Substitutions in a minibinder against a hookworm BAG domain-containing protein

The target is a BAG domain-containing protein from Ancylostomatidae.

Target sequence: MAKKMEKRLLRFTETCMKHLEALDGLNINGELTTEQQALRNREKRKSLVDGINSLLNGNDKQVRRLEEYRKKLQGEIIE

Starting binder: MSIEESKKELKEALAEFKEDFKELSELFEEVIENPADALSDLKSNPEGIKVLSEPVKILAAEFEEIIEEIEEEIEEEEEEE

Computed backbone of the complex, before any changes:
């Protein structure tokens, strides 16, 4: 159970990292893109990047909270 | 911190995680559907659309598995008590 969950959380992190790389390499401005539209495109890409980073932080928080919960359950049993 | 308090914090963090994912999913849908010159080019380009949509689908599937596992673990421990 713990090993299976750890693998899933790690895979989620890896997928987020791959998506960040894809966004970084994404061509969002073409030949006809105005300066104003280029700013909006960059803001939208930044919002996506910020959202994915928030998920990475949330995933790390879940890992820590789950580990703390499991340790308290084991500590209560051992007491 | 008690077991009950630790479980509450886990559930609260899980709720925040679900909300963050919902917001990200809505943001991706908005970007894919709303035209900008460069985004319009992506919308008509299947490879660009895959770059945006496929990872979101994979993340959604992995996210749901993680949520189910955490919720199942909490339920299992409640049933054993």
């Amino acid at each position: 159970m713990a090993k299976k969950m750890e693998k899933r959380l790690l895979r989620f992190t890896e997928t987020c990292m791959k998506h960040l790389e894809a966004l970084d390499g994404l061509n969002i401005n073409g030949e006809l893109t105005t300066e104003q539209q280029a700013l909006r495109n960059r803001e939208k890409r930044k919002s996506l990047v910020d959202g994915i980073n928030s998920l990475l932080n949330g995933n790390d928080k879940q890992v820590r909270r789950l580990e703390e919960y499991r340790k308290k359950l084991q500590g209560e049993i051992i007491e | 911190m008690s077991i009950e308090e630790s479980k509450k914090e886990l559930k609260e963090a899980l709720a925040e995680f679900k909300e963050d994912f919902k917001e990200l999913s809505e943001l991706f849908e908005e970007v894919i559907e709303n035209p900008a010159d460069a985004l319009s080019d992506l919308k008509s380009n299947p490879e660009g659309i895959k770059v945006l949509s496929e990872p979101v689908k994979i993340l959604a599937a992995e996210f749901e598995e993680i949520i189910e596992e955490i919720e199942e673990e909490i339920e299992e421990e409640e049933e054993e008590e």

Every structure and every effect on binding described here is a computed prediction, not a measurement.

Should we consider Asp20→Asn/Ala36→Ile/Asp37→Gln/Leu39→Glu a downgrade from the starting binder, our first reference?

Result: Yes, a predicted downgrade, with no reliable binding arrangement. In the reference, Asp20 on helix 1 hydrogen-bonds to target Ser54, while the substituted helix 2 residues only graze target Gln37 and Asn41. Those light contacts do not explain the loss.

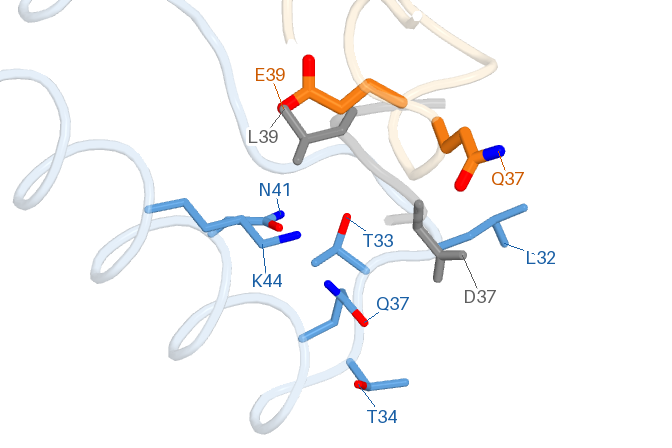
Asp37→Gln/Leu39→Glu overlaid on the reference pose near target Gln37, Asn41 and Lys44, with old side chains gray, new ones orange and target residues blue. Only one of the repeated predictions is pictured each time, with dashes for its possible hydrogen bonds; the discussion ignores those that don't recur across predictions.

How does Ala13→Tyr/Leu14→Ser/Leu42→Phe/Ile66→Thr alter the way the binder recognises the target?

Result: Predicted recognition worsens, and the binder cannot be placed with confidence. Ala13 and Leu14 lie against target Lys61 and Gln62 respectively, loop residue Leu42 meets target Leu26, and Ile66 on helix 3 covers target Arg8, Leu9 and Phe12. Tyrosine may crowd its site, while serine and threonine offer less nonpolar surface.

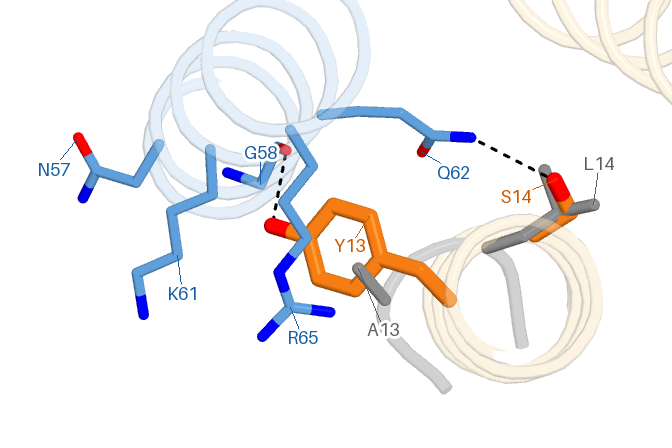
Ala13→Tyr/Leu14→Ser beside target Lys61, Gln62 and Arg65.

Is a colleague right to expect Ser2→Asn/Leu39→Glu/Val51→Tyr to bind more poorly than the reference?

Result: Yes, the prediction agrees, and offers no dependable pose. Ser2 and Leu39 hardly reach the target, but Val51 on helix 3 rests against target Ala22 and Leu26. An aromatic ring may be too bulky there, though Leu39→Glu has now appeared in two losing variants.

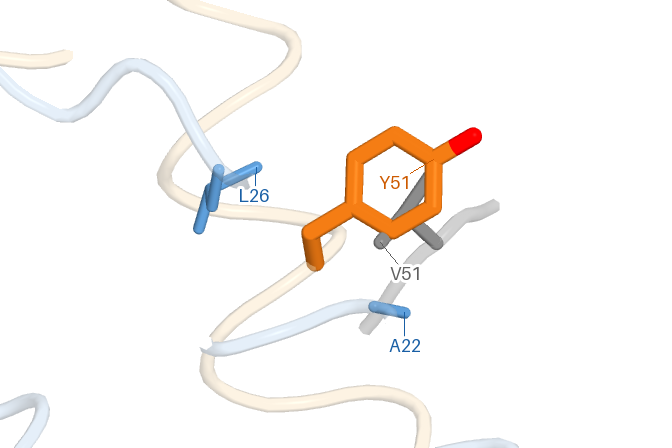
Val51→Tyr beside target Ala22 and Leu26.

Would Ala13→Lys/Leu59→Phe/Glu77→Arg count as a step down?

Result: Yes, a computed step down, leaving the pose uncertain. Lysine brings a positive charge beside target Lys61, which could repel it. Phenylalanine must fit where Leu59 meets target Phe12 and Thr15, and arginine reverses the charge near target Leu73. Any of these could contribute.

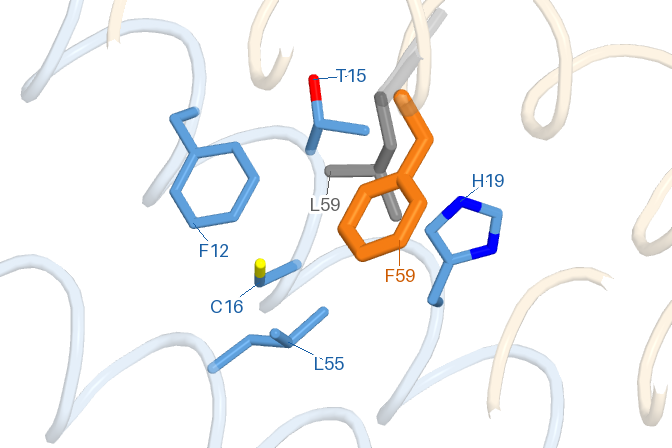
Leu59→Phe among target Phe12, Thr15, Cys16 and His19.

What does Glu16→Tyr/Phe21→Asn/Val51→Trp/Phe63→Met do to recognition?

Result: Modelled recognition worsens, and no convincing complex emerges. The variant gives up the Glu16 salt bridge to target Lys61, along with the rings of Phe21 and Phe63, which contact target Leu55 and Phe12 respectively. It also puts another large aromatic at binder position 51, so both lost packing and crowding are plausible.

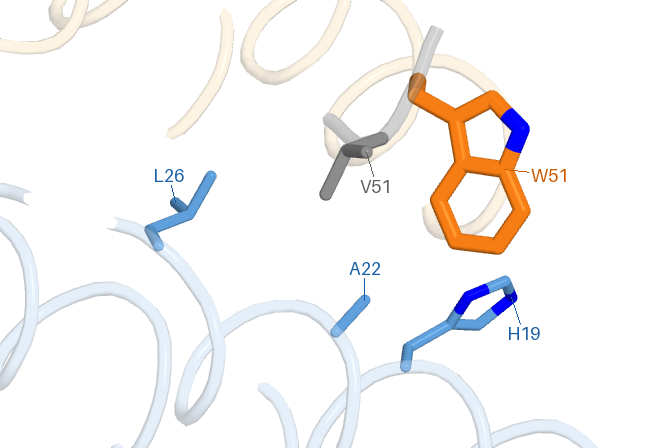
Val51→Trp near target His19, Ala22 and Leu26.

Is it true that Ser6→Arg/Ala13→Gln/Leu27→Phe is predicted to bind less well?

Result: Yes, and its placement is unreliable. All three substitutions enlarge contact residues on helix 1: Ser6 lies against target Tyr69, Ala13 against target Lys61, and Leu27 against target Ser47 and Leu48. Perhaps the helix can no longer lie close enough to the target.

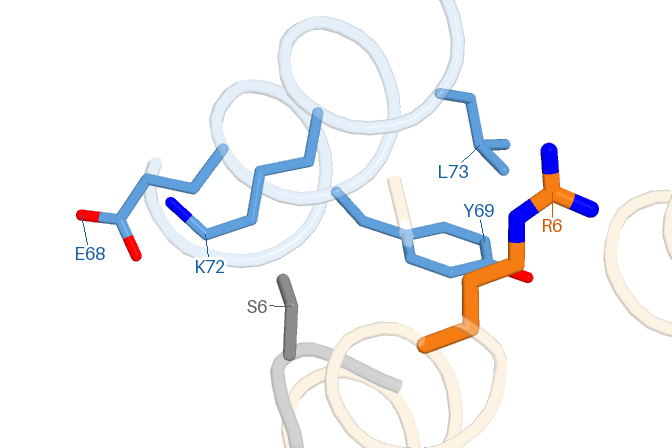
Ser6→Arg overlaid on the reference pose near target Glu68, Tyr69 and Lys72.

Should Leu39→Val/Leu59→Ala be considered a downgrade?

Result: Yes, a predicted downgrade, again without a trustworthy pose. Leu39 only brushes target Asn41, so suspicion falls more on Leu59, where alanine could leave a gap against target Phe12 and Thr15. Larger and smaller replacements have both appeared in losing variants, suggesting that leucine is about the right size.

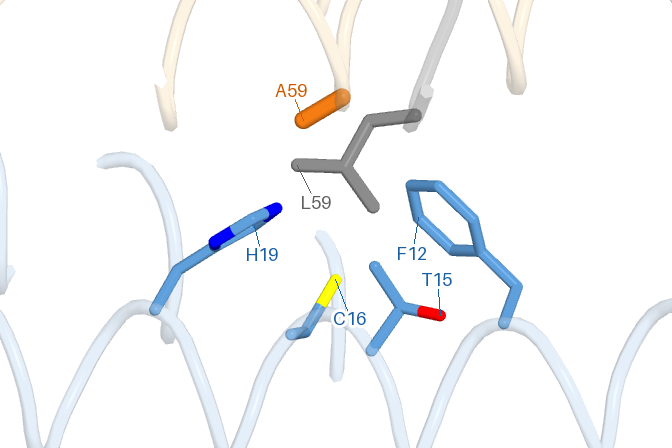
Leu59→Ala facing target Phe12, Thr15 and His19.

How does recognition respond to Glu16→Gly/Asp37→Pro/Leu42→Glu/Glu77→Leu?

Result: Predicted recognition is essentially unchanged, although the binder shifts, and the reference stays. Gly16 loses the salt bridge to target Lys61, Glu42 lets go of target Leu26, and Pro37 remains peripheral. Leu77 meets target Tyr69, whereas Glu77 touches target Leu73. Elsewhere, Glu9 loses its salt bridge to target Arg65, but Ser6 gains a hydrogen bond to target Lys72 and Leu59 reaches target His19. Gains and losses may cancel.

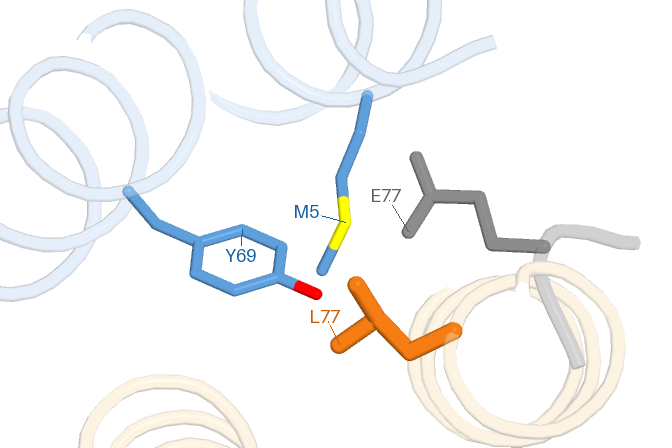
Glu77→Leu near target Met5 and Tyr69, with the reference binder overlaid on the new pose.

Would you agree with a colleague who expects poorer binding from Leu14→Ile/Glu65→Asn/Glu69→Asp?

Result: Yes, predicted binding is poorer, with no well-defined pose. On helix 3, Glu65 forms salt bridges with target Arg8 and Arg11, and Glu69 with target Lys4 and Arg8. Asparagine removes a charge facing this basic patch, while aspartate keeps its charge on a shorter arm. Isoleucine also changes the shape presented to target Gln62.

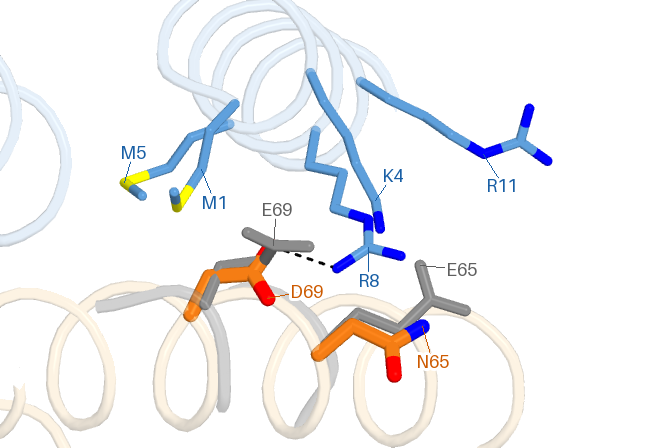
Glu65→Asn/Glu69→Asp opposite target Lys4, Arg8 and Arg11.

Is Phe17→Met/Ile66→Phe/Ile70→Trp/Glu77→Trp a step down from the reference?

Result: Yes, by prediction, and the complex becomes uncertain. Phe17 sits centrally among target Phe12, Leu55, Gly58, Asn59 and Gln62, a space that flexible methionine may fill less well. Meanwhile, bulky rings replace the helix 3 residues touching target Phe12, Met5 and Leu73, and could crowd that surface.

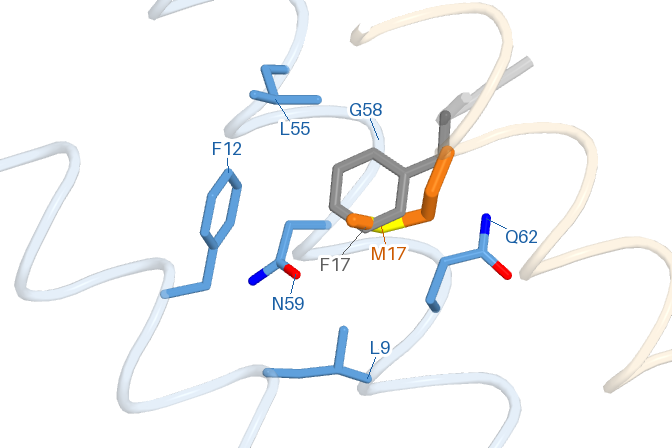
Phe17→Met among target Phe12, Leu55, Gly58 and Gln62.

How does Ile3→Ala/Ala13→Ser/Glu62→Gln alter recognition?

Result: Predicted recognition improves, and this variant becomes the reference. Ala3 keeps the contacts with target Lys72, Leu73 and Glu76 and adds a backbone hydrogen bond to the last, perhaps because a smaller side chain allows a closer approach. Ser13 stays small and adds a side-chain hydrogen bond to target Gln62. The binder's Gln62 gives up a salt bridge to target Arg11 but still hydrogen-bonds to target Thr15. Elsewhere, Glu30 pairs with target Lys44. No single substitution can take the credit.

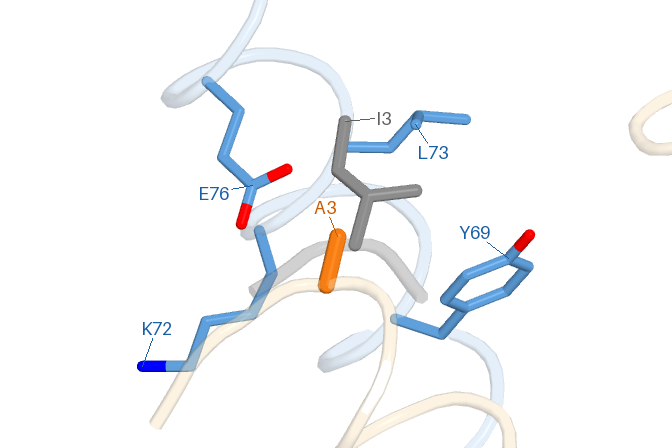
Ile3→Ala beside target Lys72, Leu73 and Glu76.

Is a colleague correct that Asp41→Pro/Pro55→Ile/Glu69→Asp should bind more poorly than this new reference?

Result: No, it is predicted to bind more strongly, and all three substitutions carry forward. In the loop, Pro41 trades a hydrogen bond to target Asn27 for packing against target Ile28, keeping contact with target Asn29. Ile55 extends the contact with target His19 to target Leu23, and removing proline may also steady helix 3. Asp69 retains the salt bridge to target Arg8, so it probably does not explain the earlier loss on its own.

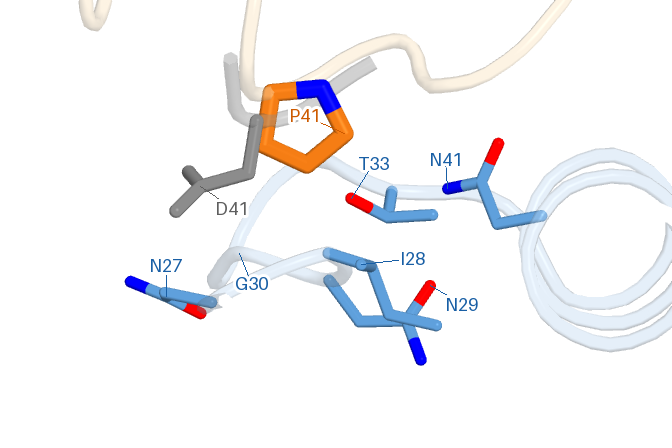
Asp41→Pro beside target Asn27, Ile28 and Asn29.

Should we regard Leu27→Lys/Ala38→Glu/Gly48→Ile/Val51→Leu as a downgrade?

Result: No, a predicted upgrade, and it becomes the reference. Ile48 lies against target Leu26, which glycine scarcely reaches, and Leu51 covers both target Ala22 and Leu26. Aliphatic side chains seem well suited to this nonpolar patch. Glu38 gains a backbone hydrogen bond to target Gln37. The design improves even though Lys27 only skims target Ser47 and Leu48, and Asp20 loses its hydrogen bond to target Ser54.

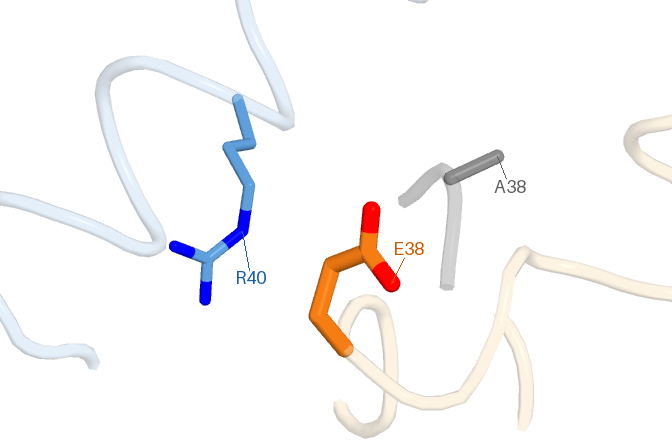
Ala38→Glu near target Arg40, with the reference binder overlaid on the new pose.

What happens to recognition with Lys7→Val/Lys27→His/Glu65→Gln?

Result: Computed recognition worsens, so the reference stands. Val7 still touches target Tyr69, and His27 gains packing and a hydrogen bond at target Ser47. Gln65, however, loses the salt bridges to target Arg8 and Arg11, and Ala3 and Ser6 lose contacts with target Lys72 and the target Tyr69 backbone respectively. Both variants that neutralise Glu65 fare worse, which suggests that its charge matters.

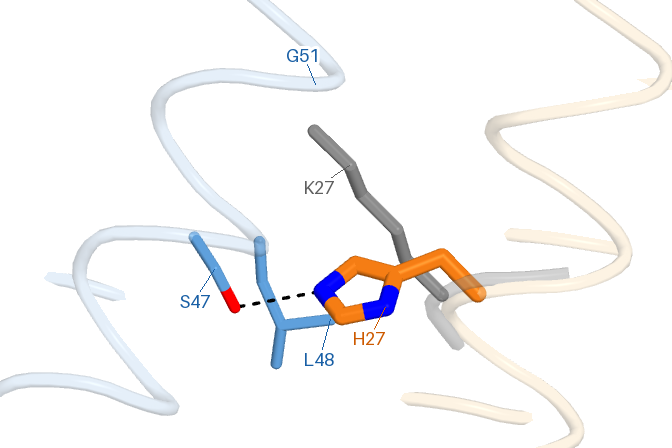
Lys27→His beside target Ser47, Leu48 and Gly51.

Is it fair to expect weaker binding from Ser13→Leu/Glu38→Lys/Leu51→Glu?

Result: Yes, predicted binding is weaker, and the reference is kept. Leu13 reaches target Arg65 but cannot make serine's side-chain hydrogen bond to target Gln62, and nearby Glu16 loses its salt bridge to target Lys61. Lys38 has no lasting contact with the target. Glu51 loses target Ala22 and sets a charge against target Leu26, probably a poor match.

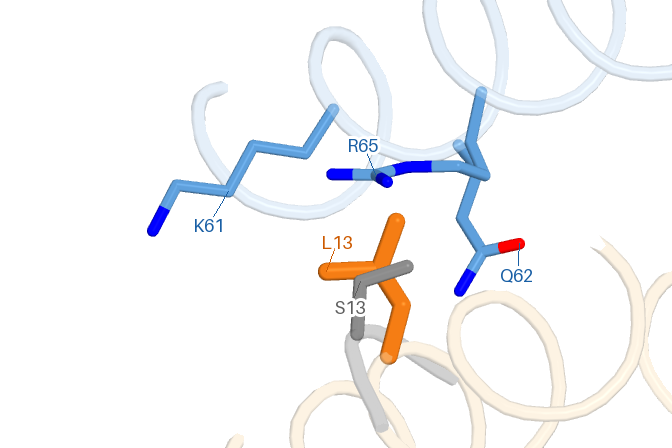
Ser13→Leu beside target Lys61, Gln62 and Arg65.

Would Met1→Ser/Ser40→Gly be a downgrade from the reference?

Result: No, a predicted upgrade, and both substitutions are kept. Ser1 hydrogen-bonds to target Glu76, replacing the backbone bond from Met1 to target Lys72, and the Ser2 backbone also engages target Glu76. Gly40, like serine, only grazes target Gln37, but its flexibility may help the loop settle: Leu39 gains a backbone hydrogen bond to target Asn41, and Leu42 meets target Asn29.

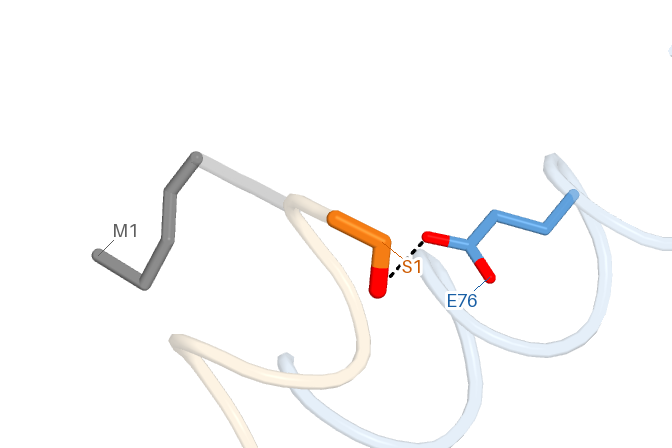
Met1→Ser beside target Glu76, with the reference binder overlaid on the new pose.

This last variant is the best overall. It has a confidently modelled interface and is predicted to be far better than the starting binder.

Final binder: SSAEESKKELKESLAEFKEDFKELSEKFEEVIENPADELGPLKSNPEIIKLLSEIVKILAAQFEEIIEDIEEEIEEEEEEE

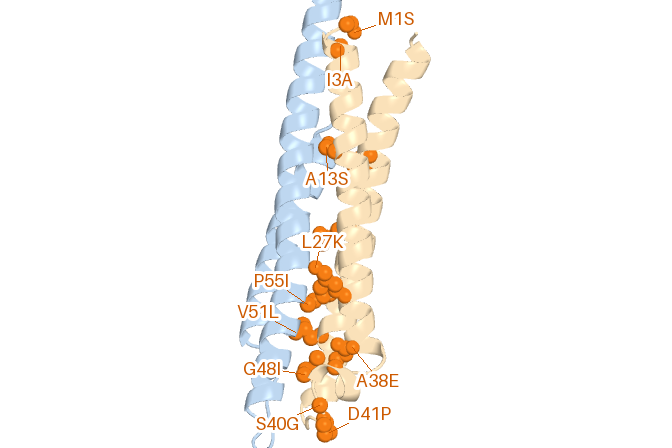
The final complex, with the target pale blue, the binder pale orange and side chains that differ from the start as orange spheres.

What, then, does this target want? Because substitutions always come in groups, each preference is an inference. The predictions favor a nonpolar core, with the binder's Phe17, Phe21, Leu24, Leu59, Phe63 and Ile66 covering the region around target Phe12 and Leu55. They favor extending it with aliphatic side chains at binder positions 48, 51 and 55, against target His19, Ala22, Leu23 and Leu26.

Around that core, they favor acids at binder positions 65 and 69, facing the basic patch at target Arg8 and Arg11, while neutral glutamine serves at binder position 62. Small residues suit binder positions 1, 3 and 13, where they allow hydrogen bonds to target Glu76 and Gln62, and the binder's loop accommodates Gly40 and Pro41.

The predictions argue against a large side chain at binder position 13, an aromatic or acidic one at 51, resizing Leu59, neutralising Glu65, and replacing the core phenylalanines.